Reading an antibody interface on a thioesterase

The target is a YbgC/FadM family acyl-CoA thioesterase from the Terrabacteria group, possibly one domain of the full protein. The site is a surface of beta strands and their adjoining loops, and the binder is an antibody Fv.

Target sequence: MYTYTHHRKVAYHETDKMGITHHANYVKFLEEARVGYLESIGLPFQLFESRGVTSPVVGIQIEYHHPSTFGDELLIAVVVTKYTGVRYEVAYEITQASDGAQVAVASSKHCFLAESKVVSLKKACPDLHETFSRRIAEA

Starting design: VH: QVQLVESGGGVVQPGRSLRLSCAASGFTFSLYRMHWIRQSPGKGLEWVAIILWTPDIKYYADSVKGRFTISRDNSKNTLYLQMNSLRAEDTAVYYCAKGMWNSLFGGYYMDVWGQGTTVTVSS VL: DIQMTQSPSTLSTSVGDRVTITCRASQSVYDDVAWYQQKPGKAPKLLIYKNKNLESGVPSRFSGSGSGTEFTLTISSLQPDDFATYYCQQNYKRPTFGQGTKLEIK

Predicted structure:
């Protein structure tokens, strides 16, 4: 399975009154990491959009274990765990770069839309489907 | 069935190097964290290193940091430990272990262990 | 690193006894503790993860309890197969193990 690591530092404005990263901002960090993953396999969002295809989030699950704060470097490991051509699922692990403490674990579910209808990527964009299928399975 | 098989142990003089290997089978190796743990004669267990499923993320025990390098080849289902500048206190049975993948609990639980390979560092 | 201290180091006991092994952490590890069993010449075997969860195939006579800095492994009625060495491991940060507790036949 192809895996991708996203690197980012916690910004000052991403922390709450207590000085800890606000839990809602982790959802944004997952999006950053997923965008990076797709770019790394040659399928940036702009390419899907140029074909009239979007891929909305259908669901997210996050479990928080350790806090992070301003200036912490976070490592976000990303893998696509399921792909049917109609839907795909992504798993994430967020760790502190400094000591490996597990900050959060998460998953997200996605579908493909064209003209506001759920589509099969195999039917709508066969070349993108082939690339997606092949690249996510790479070791 | 999950199997882990360590190799590369032996007897070496202080200051020398060894490379340990761990061949993995029966699971999707690329999705799991992997560990090295050692057990000294007459002592308990000591965690040595972890490598995450992304091979660039690695952590070490302070006792080996700077001397040992953990690595993995996901295409060959193989885990490695390069041990440089070996000392008498590195004498141990070295185990590789598979991390448990459970998104509900998180953490670094070691659910399957190999049988170990013996490293002896003596003059 | 977080220190894990087990007690006792050795326990002489008989089949059928209730056995209790204690593990103390140098700082709170919440419930992030595992317990392992090791028999001579063999690799450790995971018994309990996240303090209270039995690994698949582990008999129900094994249980974990405690939180924060003090944790207990209990064997409710010792069987002959249970004579072994037991280790606790904290999993809150980089893993560290206790020194071990050897269960011996009395």
């Amino acid at each position: 399975m192809y895996t991708y690591t996203h690197h980012r530092k916690v910004a000052y404005h991403e922390t709450d009154k207590m000085g800890i990263t606000h839990h809602a901002n982790y959802v944004k960090f997952l999006e950053e990491a997923r965008v990076g993953y797709l770019e790394s396999i040659g399928l940036p969002f702009q390419l899907f959009e140029s074909r009239g295809v979007t891929s909305p989030v259908v669901g997210i699950q996050i479990e928080y274990h350790h806090p992070s704060t301003f200036g912490d470097e976070l490592l976000i490991a990303v893998v696509v765990t399921k792909y049917t051509g109609v839907r795909y699922e992504v798993a994430y692990e967020i760790t502190q770069a400094s000591d490996g403490a597990q900050v959060a674990v998460a998953s997200s579910k996605h579908c493909f839309l064209a003209e506001s209808k759920v589509v099969s990527l195999k039917k709508a964009c066969p070349d993108l489907h082939e690339t997606f299928s092949r690249r996510i399975a790479e070791a | 069935q999950v199997q882990l098989v360590e190799s590369g142990g032996g007897v070496v003089q202080p200051g020398r190097s060894l490379r340990l290997s761990c061949a993995a089978s029966g699971f999707t190796f690329s999705l799991y964290r992997m560990h090295w743990i050692r057990q000294s004669p007459g002592k308990g267990l000591e965690w040595v290193a972890i490598i995450l499923w992304t091979p660039d993320i690695k952590y070490y025990a302070d006792s080996v940091k700077g001397r040992f390098t953990i690595s993995r080849d996901n295409s060959k289902n193989t885990l490695y430990l390069q041990m440089n500048s070996l000392r008498a206190e590195d004498t141990a049975v070295y185990y590789c272990a598979k991390g448990m993948w459970n998104s509900l609990f998180g953490g670094y639980y070691m659910d399957v262990w190999g049988q170990g390979t013996t490293v002896t560092v003596s003059s | 690193d977080i220190q894990m201290t087990q007690s006792p180091s050795t326990l002489s006991t008989s089949v059928g006894d209730r056995v209790t092994i204690t593990c103390r952490a140098s700082q709170s590890v919440y419930d992030d503790v595992a317990w392992y069993q090791q028999k001579p010449g063999k690799a450790p075997k995971l018994l309990i993860y996240k303090n209270k969860n039995l690994e698949s195939g582990v008999p129900s006579r094994f249980s974990g309890s405690g939180s924060g800095t003090e944790f207990t492994l209990t064997i409710s009625s010792l069987q002959p197969d249970d004579f072994a060495t037991y280790y606790c491991q904290q999993n809150y940060k980089r893993p560290t193990f206790g020194q071990g507790t050897k269960l011996e036949i009395k």

H: and L: mark heavy- and light-chain residues, numbered sequentially along each chain; unprefixed residues belong to the target. All structures and effects on binding described here come from computation, not experiment. Each round is compared with the parent sequence, the best design so far.

Round 1 tests L:Y92L in CDR-L3, where the tyrosine rests against H66 and hydrogen-bonds to it through its backbone. The mutation is predicted to destabilize the complex, and the parent sequence stays. The variant cannot be placed reliably on the target, so the cause is uncertain.

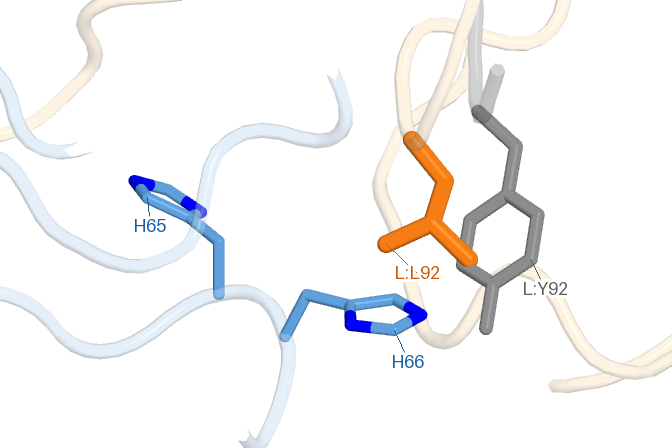
L:Y92L near H65 and H66, with the old side chain gray, the new one orange and target residues blue. Each close-up shows one of several predicted models, with close polar atoms joined by dashes; the text follows the consensus of the predictions, so the two can differ.

Round 2 combines H:R33K+H:F105L. The CDR-H1 arginine forms a salt bridge with E93, while the CDR-H3 phenylalanine only grazes E63 and H65. The pair is predicted to be beneficial and enters the parent sequence. Lysine preserves the salt bridge, and the backbone of H:L105 hydrogen-bonds to H65. A smaller side chain may let the loop settle closer, but neither mutation can be credited alone.

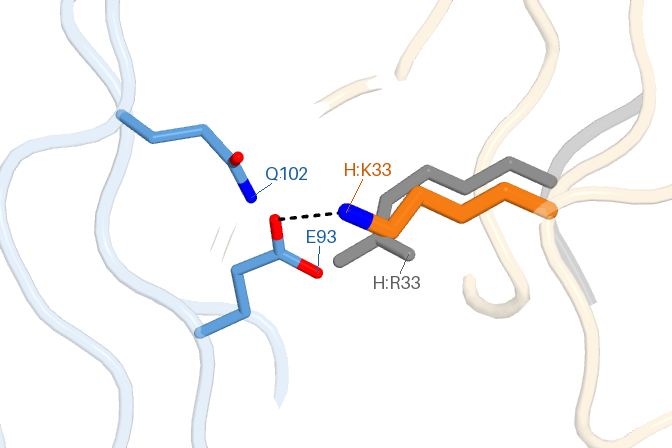
H:R33K beside E93 and Q102.

In round 3, H:Y108R replaces a CDR-H3 tyrosine that hydrogen-bonds to the G100 backbone and lies against Q102. This is predicted to be deleterious and is dropped. No trustworthy binding geometry emerges, though a flexible, charged chain may be a poor substitute for a flat ring against this loop.

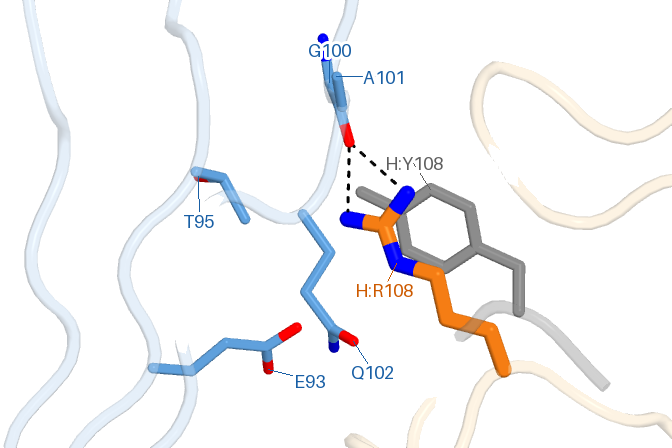
H:Y108R with T95, G100, A101 and Q102.

Round 4 makes H:T54A in CDR-H2, where threonine contacts T3 and A77. Predicted to stabilize the complex, the alanine is carried forward. It only brushes T3, T5 and A77, so added contact does not explain the gain. Perhaps the branched threonine slightly crowds the strands.

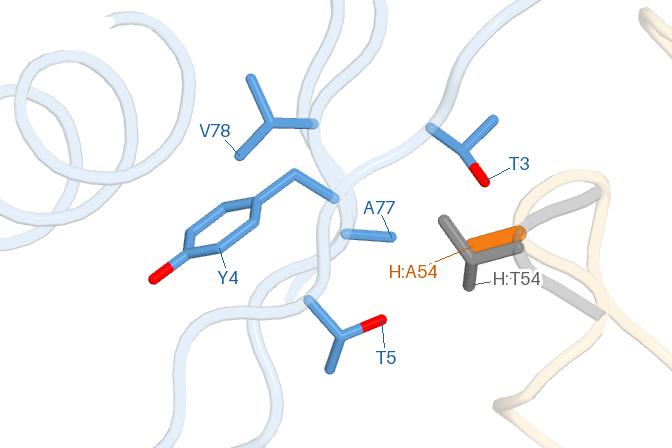
H:T54A facing T3, T5 and A77.

Round 5 introduces H:S103K at a CDR-H3 serine that scarcely reaches V105 and A106. The change is predicted to be beneficial and joins the parent sequence. Lysine forms a salt bridge with E89 and leans on S107. Its length and charge probably recruit an acidic partner that serine cannot reach.

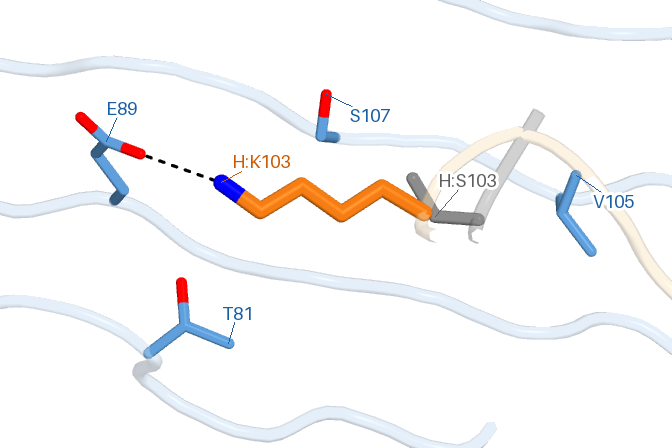
H:S103K with T81, E89, V105 and S107.

Round 6 tries H:Y32I, at a CDR-H1 position with no persistent target contact. The effect is predicted to be neutral, and tyrosine stays. Isoleucine finds no lasting partner either, which likely explains the indifference.

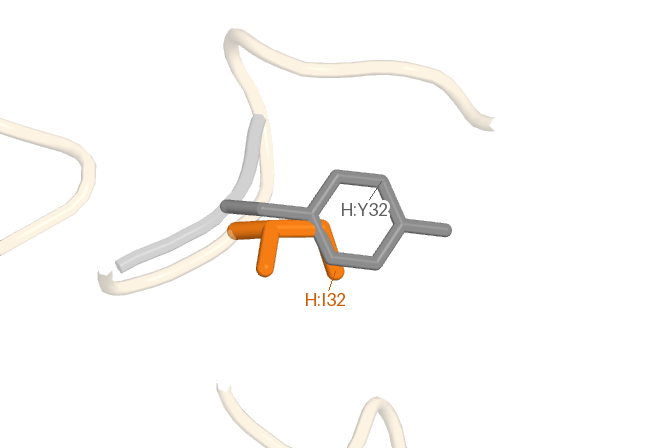
H:Y32I, with no target residue close enough to draw.

Round 7 makes L:Y92F, removing the hydroxyl from the ring that sits against H66. This mutation is predicted to be neutral and is not adopted. Phenylalanine keeps the contact, suggesting that the hydroxyl is dispensable. Elsewhere, H:K33 packs against E93 and the H:Y108 backbone bonds to Q102, with no net benefit.

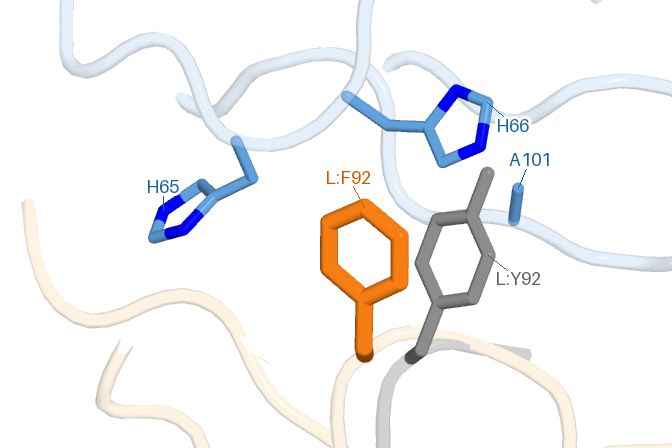
L:Y92F near H65, H66 and A101.

Round 8 pairs L:Y92S+L:R94N in CDR-L3, where the original residues touch H66 and D99, respectively. Together they are predicted to be neutral, leaving the parent sequence unchanged. Serine hydrogen-bonds to H66, and asparagine to the D99 backbone, but the H:K103 salt bridge with E89 disappears. Gains and losses may cancel. In this combination, at least, L:92 need not be aromatic.

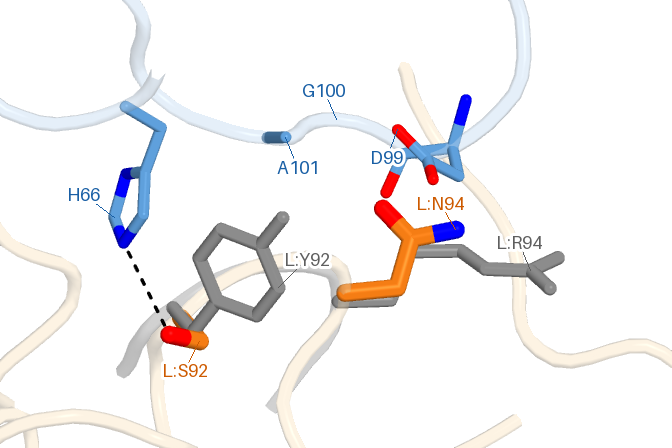
L:Y92S+L:R94N with H66, D99, G100 and A101.

In round 9, H:P55G replaces a CDR-H2 proline that makes only glancing contact with T3. It is predicted to destabilize the complex greatly, so proline remains. The variant's position on the target is uncertain. Proline restricts the backbone whereas glycine frees it, so the likely loss is the loop shape that presents neighboring H:W53.

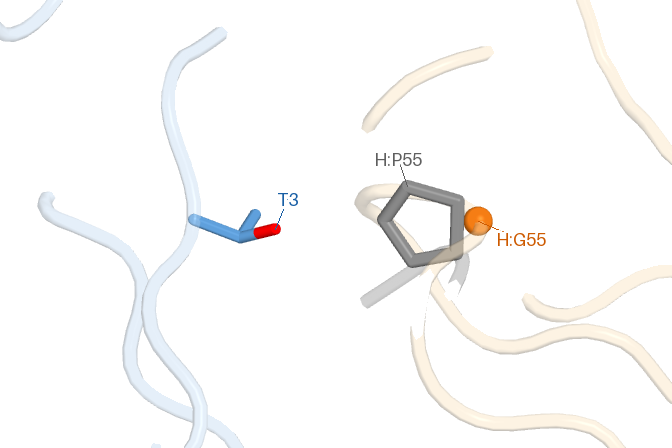
H:P55G next to T3.

Round 10 examines H:W53V. This CDR-H2 tryptophan spreads over the target's T3, A77, V78, V79, Y92 and E93, and hydrogen-bonds to E93. The mutation is predicted to be strongly deleterious and is discarded. Valine reaches only T3, through packing and a backbone hydrogen bond, and a new contact between H:N74 and A139 does not compensate. Valine appears too small to cover this largely nonpolar patch.

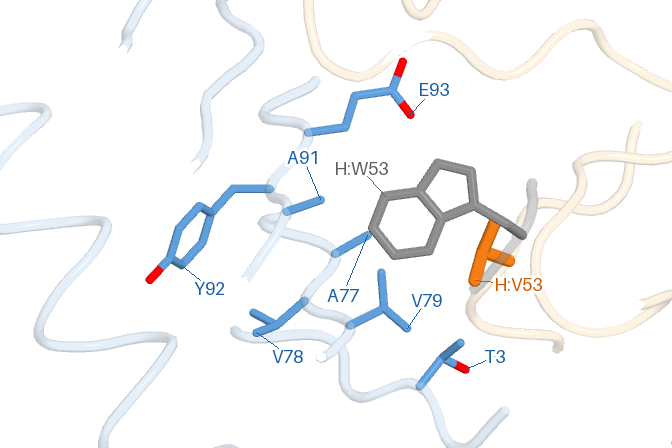
H:W53V over T3, A77, V78, V79 and E93.

Round 11 brings H:Y108S to the tyrosine that lies on G100 and Q102 and bonds to the G100 backbone. The complex is predicted to be greatly destabilized, and tyrosine is retained. Serine holds no steady contact. It also carries a hydroxyl, but presumably lacks the reach to deliver it.

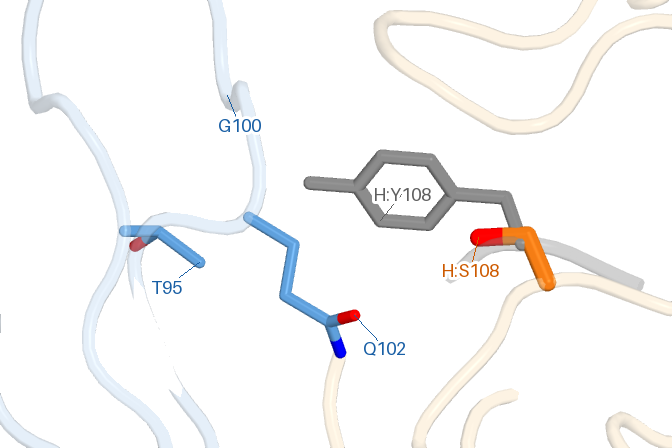
H:Y108S with T95, G100 and Q102.

Round 12 tests H:K33Y at the lysine salt-bridged to E93. This is predicted to be highly deleterious, so lysine stays. Tyrosine touches and hydrogen-bonds to E93 but offers no charge. Nearby, H:W53 loses the target's Y92, H:A54 loses A77, and H:Y59 loses its bond to T95. The position seems to need a slender cation, with a bulky ring disturbing CDR-H2.

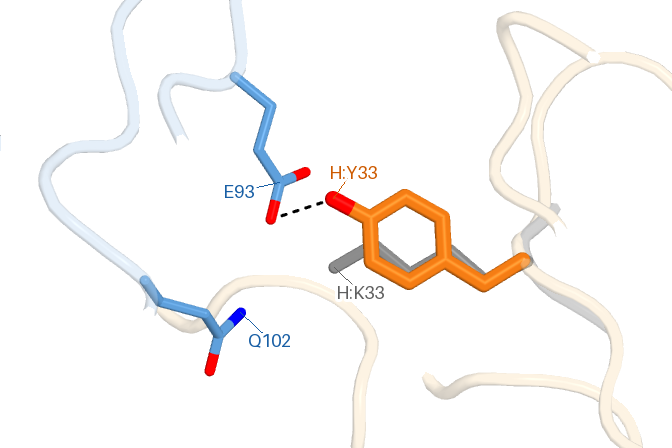
H:K33Y beside E93 and Q102.

In round 13, H:Y59N alters a CDR-H2 tyrosine that hydrogen-bonds to T95 and the Q96 backbone while resting on D99 and G100. Predicted to destabilize the complex, it is set aside. Asparagine merely skims D99 and G100, and L:R94 also loses contact with D99. Although polar, asparagine is probably too short to make the tyrosine's bonds.

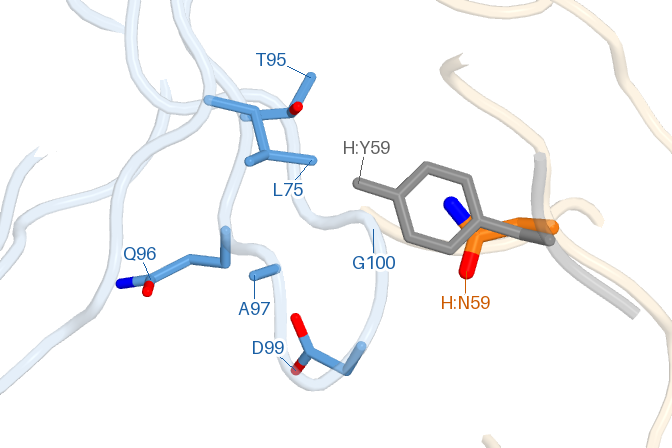
H:Y59N with T95, Q96, D99 and G100.

Round 14 tries H:W53R, replacing the indole that covers the patch around A77 and V79 and bonds to E93. The mutation is predicted to be severely deleterious and is not kept. Arginine forms a salt bridge with E93, touches V79 and bonds to T3 through its backbone, but gives up A77, V78 and the target's Y92. An extra charge pair apparently cannot replace broad aromatic coverage.

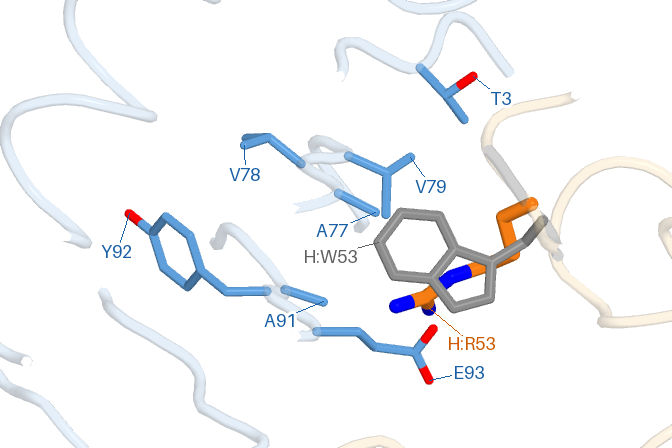
H:W53R over T3, A77, V79 and E93.

Round 15 makes H:G106S at a CDR-H3 glycine lightly touching H65, Q102 and V105. Serine is predicted to stabilize the complex and becomes part of the parent sequence. It hydrogen-bonds to H65 and fits against H65 and Q102, while H:K103 gains contact with A91. A small polar side chain plausibly fills space that glycine leaves empty.

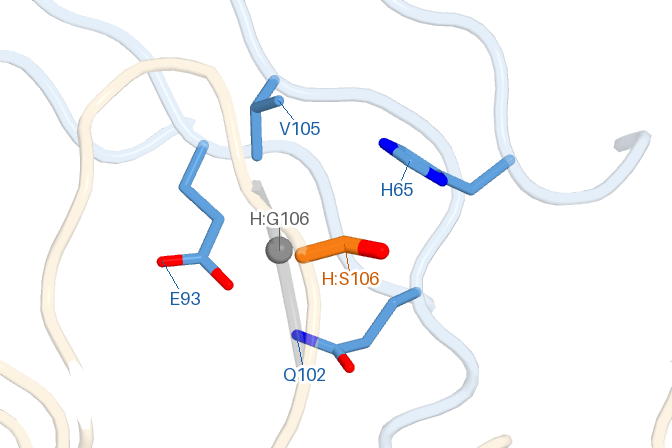
H:G106S with H65, Q102 and V105.

Round 16 tests H:Y108K, with the tyrosine still bonded to G100 and lying across G100 and Q102. It is predicted to be strongly deleterious and is rejected. Lysine only grazes Q102. The H:K103 salt bridge with E89 also goes, as do the contacts of H:A54 with A77 and H:W101 with T81. Alongside the arginine and serine results, this suggests that neither length nor a hydroxyl suffices without the ring.

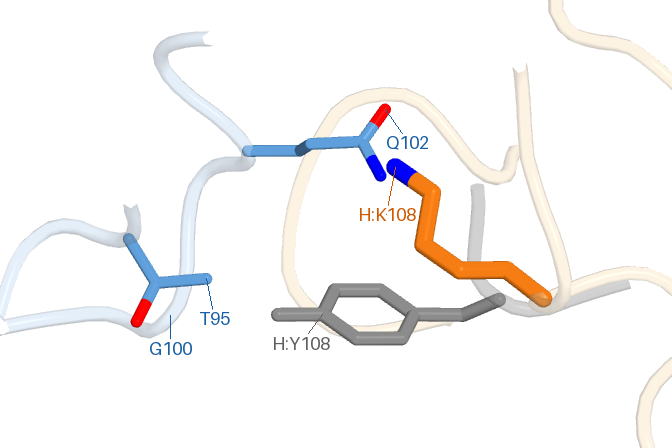
H:Y108K with T95, G100 and Q102.

Round 17 repeats H:W53V in the parent sequence now carrying H:S106, where tryptophan covers T3, A77, V78, V79 and E93 and bonds to E93. The mutation is predicted to be deleterious, though less markedly than before, and tryptophan stays. Valine hardly meets T3, and H:K103 loses its salt bridge. New hydrogen bonds from H:S106 and the L:N91 backbone to Q102 may soften the loss.

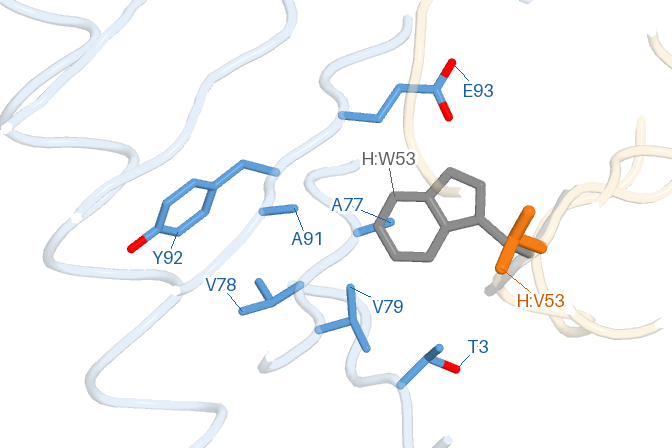
H:W53V with T3, A77, V78, V79 and E93.

The best design is the one from round 15, carrying H:R33K+H:T54A+H:S103K+H:F105L+H:G106S. It is predicted to form a far more stable complex than the starting design, and its interface is modelled with confidence.

Final design: VH: QVQLVESGGGVVQPGRSLRLSCAASGFTFSLYKMHWIRQSPGKGLEWVAIILWAPDIKYYADSVKGRFTISRDNSKNTLYLQMNSLRAEDTAVYYCAKGMWNKLLSGYYMDVWGQGTTVTVSS VL: DIQMTQSPSTLSTSVGDRVTITCRASQSVYDDVAWYQQKPGKAPKLLIYKNKNLESGVPSRFSGSGSGTEFTLTISSLQPDDFATYYCQQNYKRPTFGQGTKLEIK

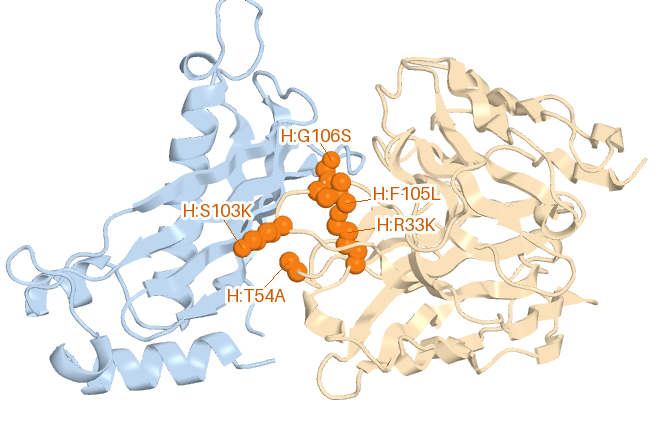
The whole final complex, with the target pale blue, the binder pale orange and side chains that differ from the start as orange spheres.

For this target, the predictions favor three aromatic anchors: tryptophan at H:53 over the A77–V79 patch, tyrosine at H:59 reaching T95 and Q96, and tyrosine at H:108 against G100 and Q102. They favor positive side chains facing the two glutamates, with lysine at H:33 for E93 and at H:103 for E89. Small residues suit the closer approaches, alanine at H:54 and serine at H:106 beside H65, while proline at H:55 probably holds CDR-H2 in shape. Leucine at H:105 is supported only together with H:K33.

The light chain contacts H66 and the loop around D99, and appears more tolerant, although leucine at L:92 is disfavored. Above all, the predictions argue against exchanging the aromatic anchors for short or positively charged side chains, putting a neutral ring at H:33, or loosening H:55 with glycine.